Designing a nanobody against a sporulation protein

The target is a sporulation protein, possibly a single domain of it.

Target sequence: MTESIAELLAGLQVQRVRAGTGLRLELSGSVTVLVDSDFRLLAAGGVEHFYPQLGTGVSGGLAVLTGSRLTGAAVSPAGGLELAFDSGRRLVVPPDTAEHPWQIIGPDGPLFTAEPGGYLTG

Starting nanobody: QVQLQESGGGLVQAGGSLRLSCTTSGFTTDKYFISWFRQAPGEEREFVGRILAAIGLTRYADSVKGRFTISRDNAKNTFYLQMNSLKTEDTAVYYCAALELLTDERYWGQGTQVTVSS

Folding the sequences together gives this model.
């Protein structure tokens, strides 16, 4: 399953970054990554932390991702998600025990859903 | 040039089975979805199911879940829609469609008629 996520996402381009109650990365191929829990954006200049459930501020610092291509993706044994971009940035979503920390959505519905406790469903 | 060609439609009695084929050509990678849609007379086109070619991940509409299965042949140029336990309400023109993930290009087949008689 984790290798399938890497194969799916590699090469896809970020077409839009939307922020609200969570992060929405709209990728080419009508693939969307949703992040509903806390996450970090790692870059050469440091680490930026995001807390979507506390509300605002998510969209401004993340707009830089638009136009980037994913170079890799990984799912940790505990169910966290890490995305690597061609800019050298990385987006890291830690696992969450209380809610769906992240999902990958296809054109006709979910492809992968991270469940509480690190379990993945497709 | 990407092309899709459906085949395998026909007349079948309710409770029976039928297998549709979608023959593909012109894809340069496996990064695409193949979706099946259907359209009955006077109705809008309805999603039936899809498969992600690269990894074989499938999803089905609730109305066909458990009865229809999507698969790919060993030569990787044909996708199948296996339709079991057919009902008269499954009567429609069935279309295969593709969406390439890297380019966002969409392609449609011409459709194949499935008629389920009581």
């Amino acid at each position: 399953m984790t290798e399938s996520i890497a194969e799916l996402l590699a090469g896809l381009q970020v077409q839009r970054v939307r922020a609200g109650t969570g992060l929405r990365l709209e990728l080419s191929g009508s693939v969307t990554v949703l992040v509903d829990s806390d996450f970090r954006l790692l870059a050469a200049g440091g680490v930026e932390h995001f807390y979507p459930q506390l509300g605002t501020g998510v969209s401004g610092g993340l707009a830089v991702l638009t136009g980037s291509r994913l170079t890799g993706a990984a799912v940790s044994p505990a169910g966290g998600l890490e995305l690597a971009f061609d800019s050298g940035r990385r987006l890291v979503v830690p696992p969450d025990t209380a809610e769906h920390p992240w999902q990958i959505i296809g054109p006709d519905g979910p492809l992968f859903t991270a469940e509480p406790g690190g379990y993945l469903t497709g | 040039q990407v092309q899709l060609q459906e085949s395998g439609g026909g007349l079948v009695q309710a409770g029976g089975s039928l297998r549709l084929s979608c023959t593909t050509s012109g894809f340069t990678t496996d990064k695409y979805f193949i979706s099946w849609f259907r359209q009955a007379p006077g109705e809008e086109r309805e999603f039936v199911g899809r498969i992600l070619a690269a990894i074989g991940l499938t999803r089905y509409a609730d109305s066909v879940k458990g009865r229809f299965t999507i698969s790919r042949d060993n030569a990787k140029n044909t996708f199948y829609l296996q339709m079991n336990s057919l009902k008269t309400e499954d009567t429609a023109v069935y279309y295969c469609a593709a969406l390439e993930l890297l380019t966002d290009e969409r392609y449609w087949g011409q459709g194949t008629q499935v008629t389920v008689s009581s």

The site on the target spans a helix bearing S4, E7 and L8, strand residues A10 to L12 and Q15, and two stretches of strand and loop, S28 to V31 and P107 to F112. Numbering runs sequentially along each chain and follows no antibody scheme. Every structure and every effect on binding here is a computational prediction, not a measurement.

Each variant makes one swap in the incumbent, the best nanobody so far. Residues belong to the nanobody unless assigned to the target.

1. L99Q puts an amide in place of a CDR3 leucine that rests on target G29 and P107. Following this swap, the target is predicted to be bound far worse than by the incumbent. No reliable binding geometry emerges; this patch probably prefers a nonpolar partner.

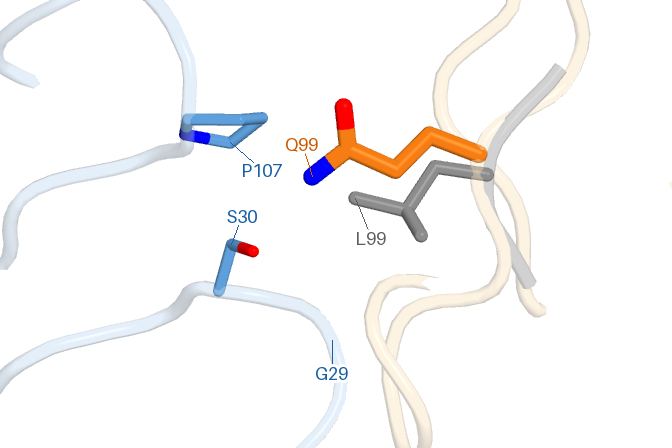
L99Q overlaid on the incumbent's pose near target G29, S30 and P107, with the old side chain gray, the new one orange and target residues blue. Throughout, dashed lines are the polar contacts of just the one model drawn; the text follows the consensus of the predictions, so the two can differ.

2. L101F enlarges a CDR3 leucine that touches target L12, G29 and V31 while its backbone hydrogen-bonds to target S28 and G29. The sequence containing L101F is modelled as binding much more loosely. Its placement is uncertain, but the ring may be too bulky where the backbones meet.

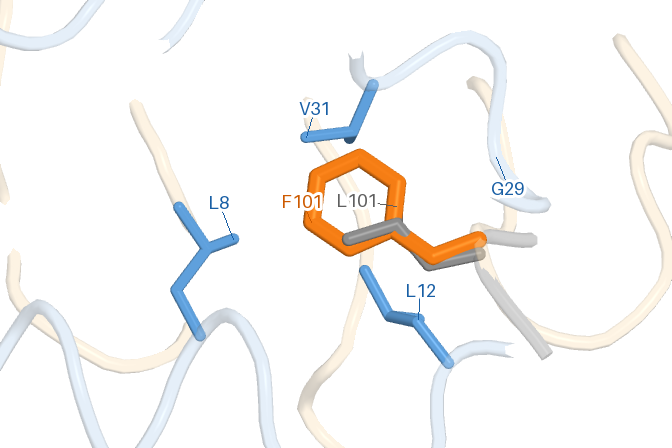
L101F beside target L8, L12, G29 and V31.

3. L101D replaces the same leucine, lying against target L12 and V31, with a short acid. There is reason to expect that this makes binding far weaker. The complex cannot be modelled with confidence; burying a charge among hydrophobic side chains is probably costly.

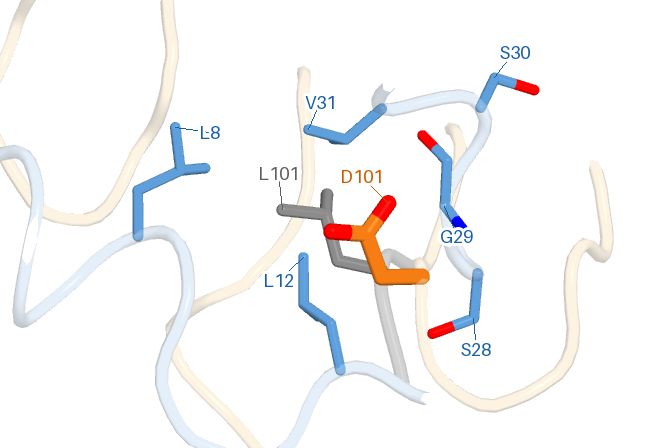
L101D overlaid on the incumbent's pose near target L8, L12 and S28 to V31.

4. L102F changes the next leucine, which covers target G11 and L12. Basically, the swap pushes predicted binding sharply downward. There are no dependable new contacts to examine, though a rigid ring may fit poorly against this strand.

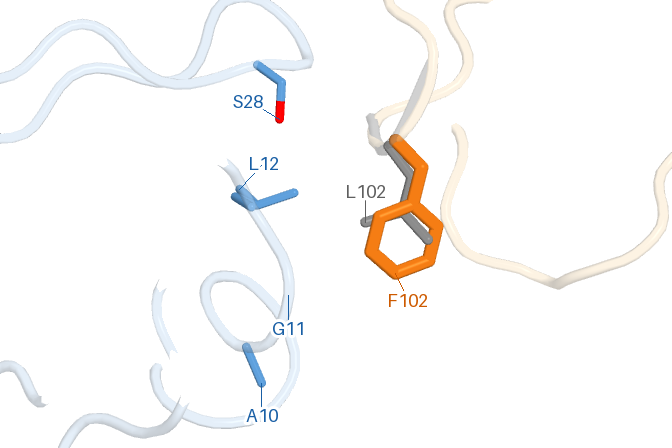
L102F beside target A10, G11, L12 and S28.

5. E100D shortens a CDR3 acid that only grazes target G29. Taken alone, this variant may well bind as tightly as the incumbent, by the prediction, and it is not kept. D100 still grazes that glycine, while L101 loses target V31 and L102 loses target L12. Those particular contacts seem dispensable.

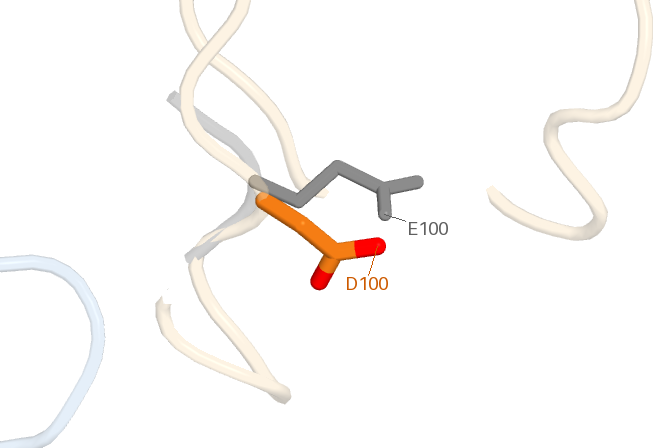
E100D, with no target residue near enough to draw.

6. L99E places an acid where leucine meets target G29 and P107. Following this swap, the target is expected to be bound much less well. No trustworthy arrangement results. As with glutamine, a strongly polar tip seems a poor substitute for hydrocarbon against proline.

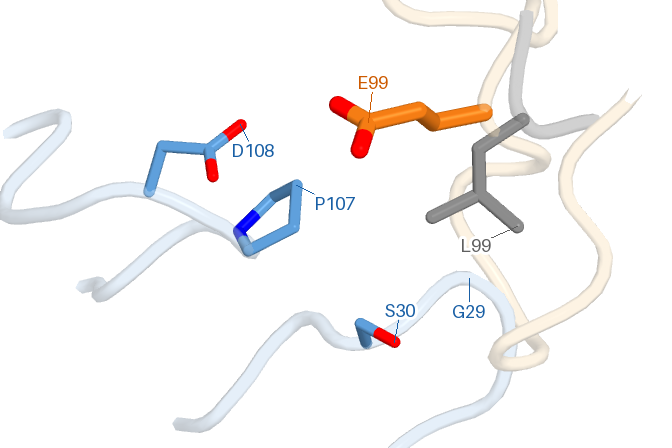
L99E overlaid on the incumbent's pose near target G29, S30, P107 and D108.

7. L101N trades the leucine on target L12, G29 and V31 for a neutral amide. This sequence is computed to bind far more loosely, with no settled position on the target. Since aromatic, acidic and amide replacements all fare badly, both the shape and the hydrophobicity of leucine probably matter.

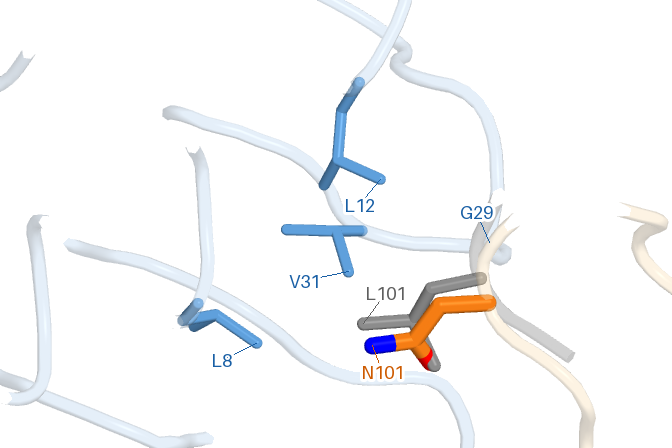
L101N beside target L8, L12, G29 and V31.

8. K31M replaces a CDR1 lysine that hydrogen-bonds to the backbone of target E7, L8 and A10. There is reason to expect much weaker binding. The new geometry is uncertain. Lysine probably caps the carbonyls exposed at the end of the helix, which methionine cannot do.

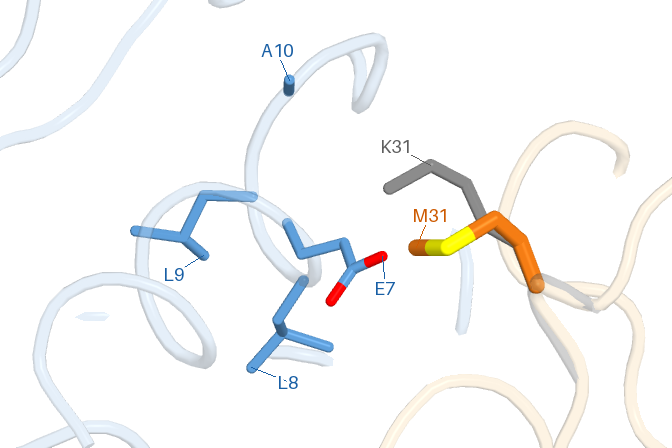
K31M beside target E7, L8, L9 and A10.

9. D104V changes a CDR3 aspartate that touches target S28 and hydrogen-bonds to target Q15 and the G29 backbone. Basically, this pushes predicted binding downward. The variant cannot be placed reliably, but valine's inability to form side-chain hydrogen bonds is a likely cause.

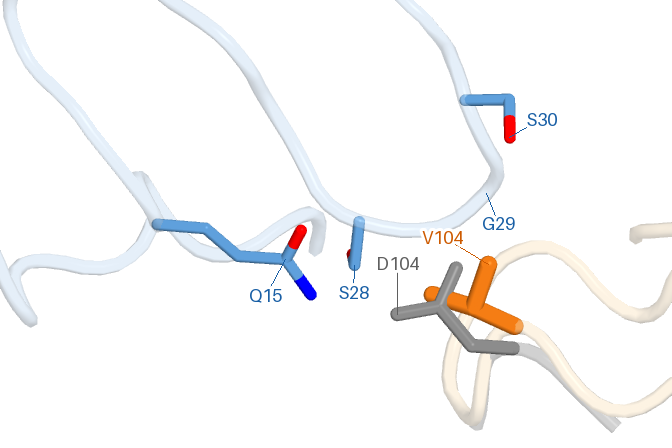
D104V overlaid on the incumbent's pose near target Q15, S28, G29 and S30.

10. L52F enlarges the CDR2 leucine lying on target L8. Taken alone, this variant is predicted to bind more tightly, and it becomes the incumbent. F52 keeps that partner, F33 gains target V31 as L101 loses it, and R50 settles against target P107 and D108. The ring probably covers the helix leucine more fully, although the surrounding shifts may contribute.

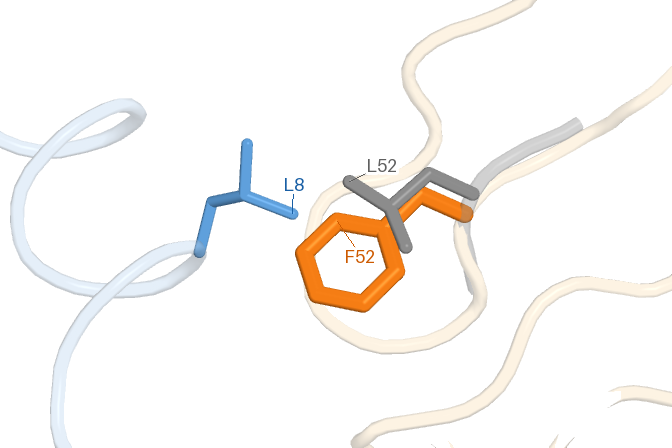
L52F beside target L8.

11. R50S shrinks a CDR2 arginine that now lies against target P107 and forms a salt bridge with target D108. Following this swap, the target is predicted to be bound better, so S50 is carried forward with F52. The serine only brushes target D108, but S35 now hydrogen-bonds to that acid, and F33 trades target V31 for L8. Removing bulk may let the surfaces fit well enough to outweigh the lost salt bridge.

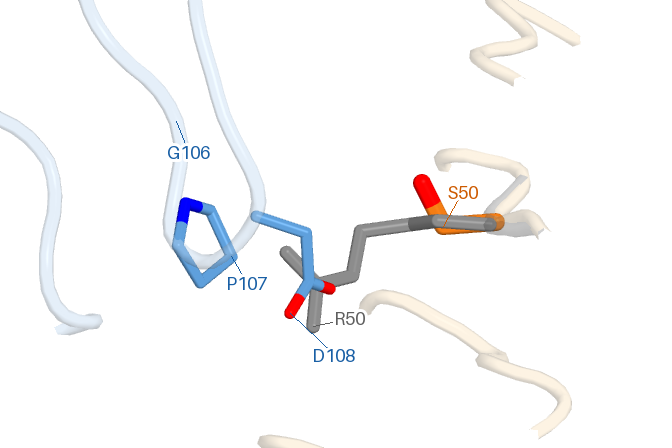
R50S beside target G106, P107 and D108.

12. R59G removes a CDR2 side chain that lies along target G109 and P110 and hydrogen-bonds to the backbone of target D108 and P110. The sequence containing R59G is modelled as binding far more loosely. Glycine makes no lasting contact, suggesting that arginine's reach and hydrogen bonds secure this edge of the site.

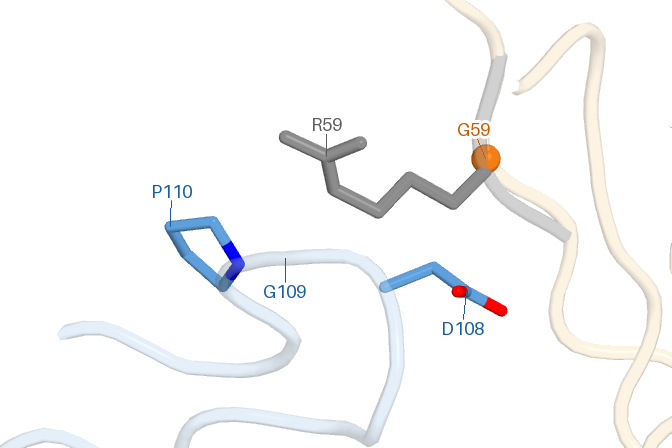
R59G beside target D108, G109 and P110.

13. R106E reverses the charge of a CDR3 residue that just skims target S30. There is reason to expect that this makes binding far weaker. E106 has no persistent partner on the target. Losing so faint a contact does not explain the drop; repulsion from target D108 or a change in loop shape might.

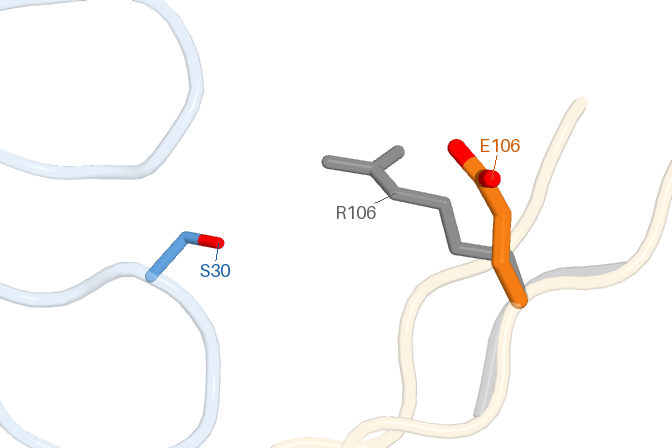
R106E beside target S30.

14. L99Y substitutes tyrosine for the leucine on target G29 and P107. Basically, it pushes computed binding downward. Y99 keeps both partners and hydrogen-bonds to target S30, D104 bonds to that serine's backbone, and F37 and R106 reach target D108. However, K31 loses its hydrogen bond to target L8, and L101 loses target L12 and its backbone bond to target S28. The larger ring apparently gains contacts by disturbing more valuable ones.

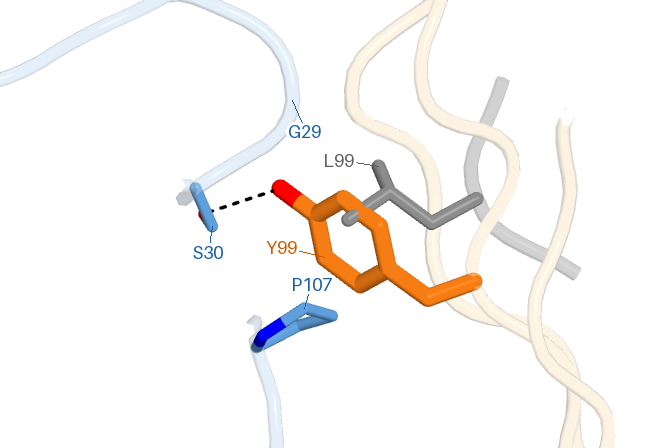
L99Y beside target G29, S30 and P107.

15. A54S adds a hydroxyl to a CDR2 alanine touching target E7. Taken alone, this variant is expected to bind about as tightly as the incumbent, which stays in place. S54 keeps the contact and adds a hydrogen bond to that glutamate, perhaps merely replacing bonds to water.

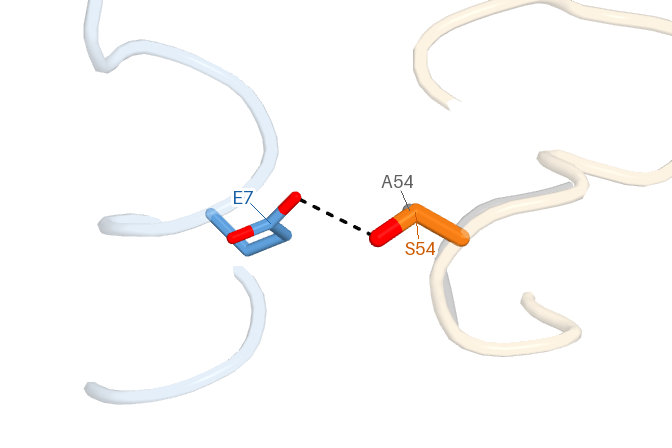
A54S beside target E7.

16. F52Y adds a hydroxyl to the ring resting on target L8. Following this swap, the target is predicted to be bound better, and the variant becomes the incumbent. Y52 lies against target E7 and L8 and hydrogen-bonds to the glutamate, which also gains a salt bridge from K31 while losing contact with A54 and I55. Tyrosine probably preserves the hydrophobic cover while orienting the acid toward the lysine.

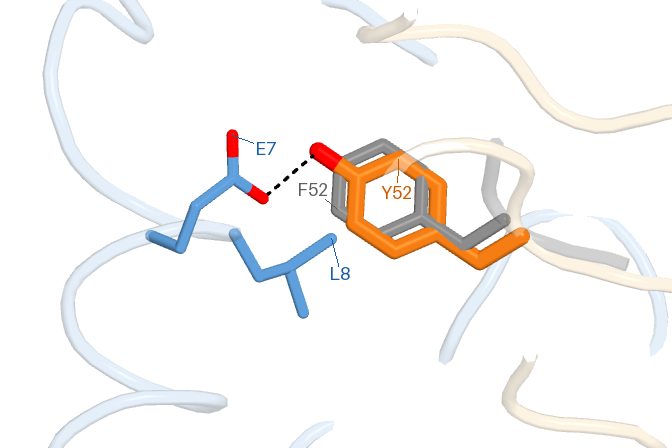
F52Y beside target E7 and L8.

The best design overall carries R50S and L52Y, the latter reached through phenylalanine. Its interface is modelled with confidence, and it is predicted to bind far better than the starting nanobody.

Final sequence: QVQLQESGGGLVQAGGSLRLSCTTSGFTTDKYFISWFRQAPGEEREFVGSIYAAIGLTRYADSVKGRFTISRDNAKNTFYLQMNSLKTEDTAVYYCAALELLTDERYWGQGTQVTVSS

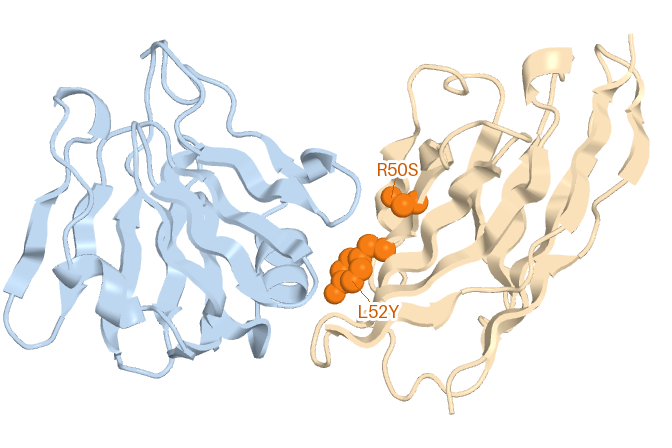
The whole final complex, with the target pale blue, the nanobody pale orange and side chains that differ from the start as orange spheres.

At the target's helix, the predictions favor an aromatic residue at nanobody position 52, preferably tyrosine, together with K31 to donate hydrogen bonds to the backbone. Around target D108, they favor a small serine at position 50, with S35 engaging the acid and the long R59 holding the nearby backbone. F33, F47, I55 and L57 supply further packing, although no swap tests them.

In CDR3, the predictions favor leucines at 99, 101 and 102, a hydrogen-bonding aspartate at 104, and arginine over glutamate at 106. Conservative swaps at 100, or at 54 in CDR2, appear neutral. The changes to avoid are polar residues at 99 and 101, aromatic bulk at any of those CDR3 leucines, and loss of the side-chain hydrogen bonds from K31, R59 or D104.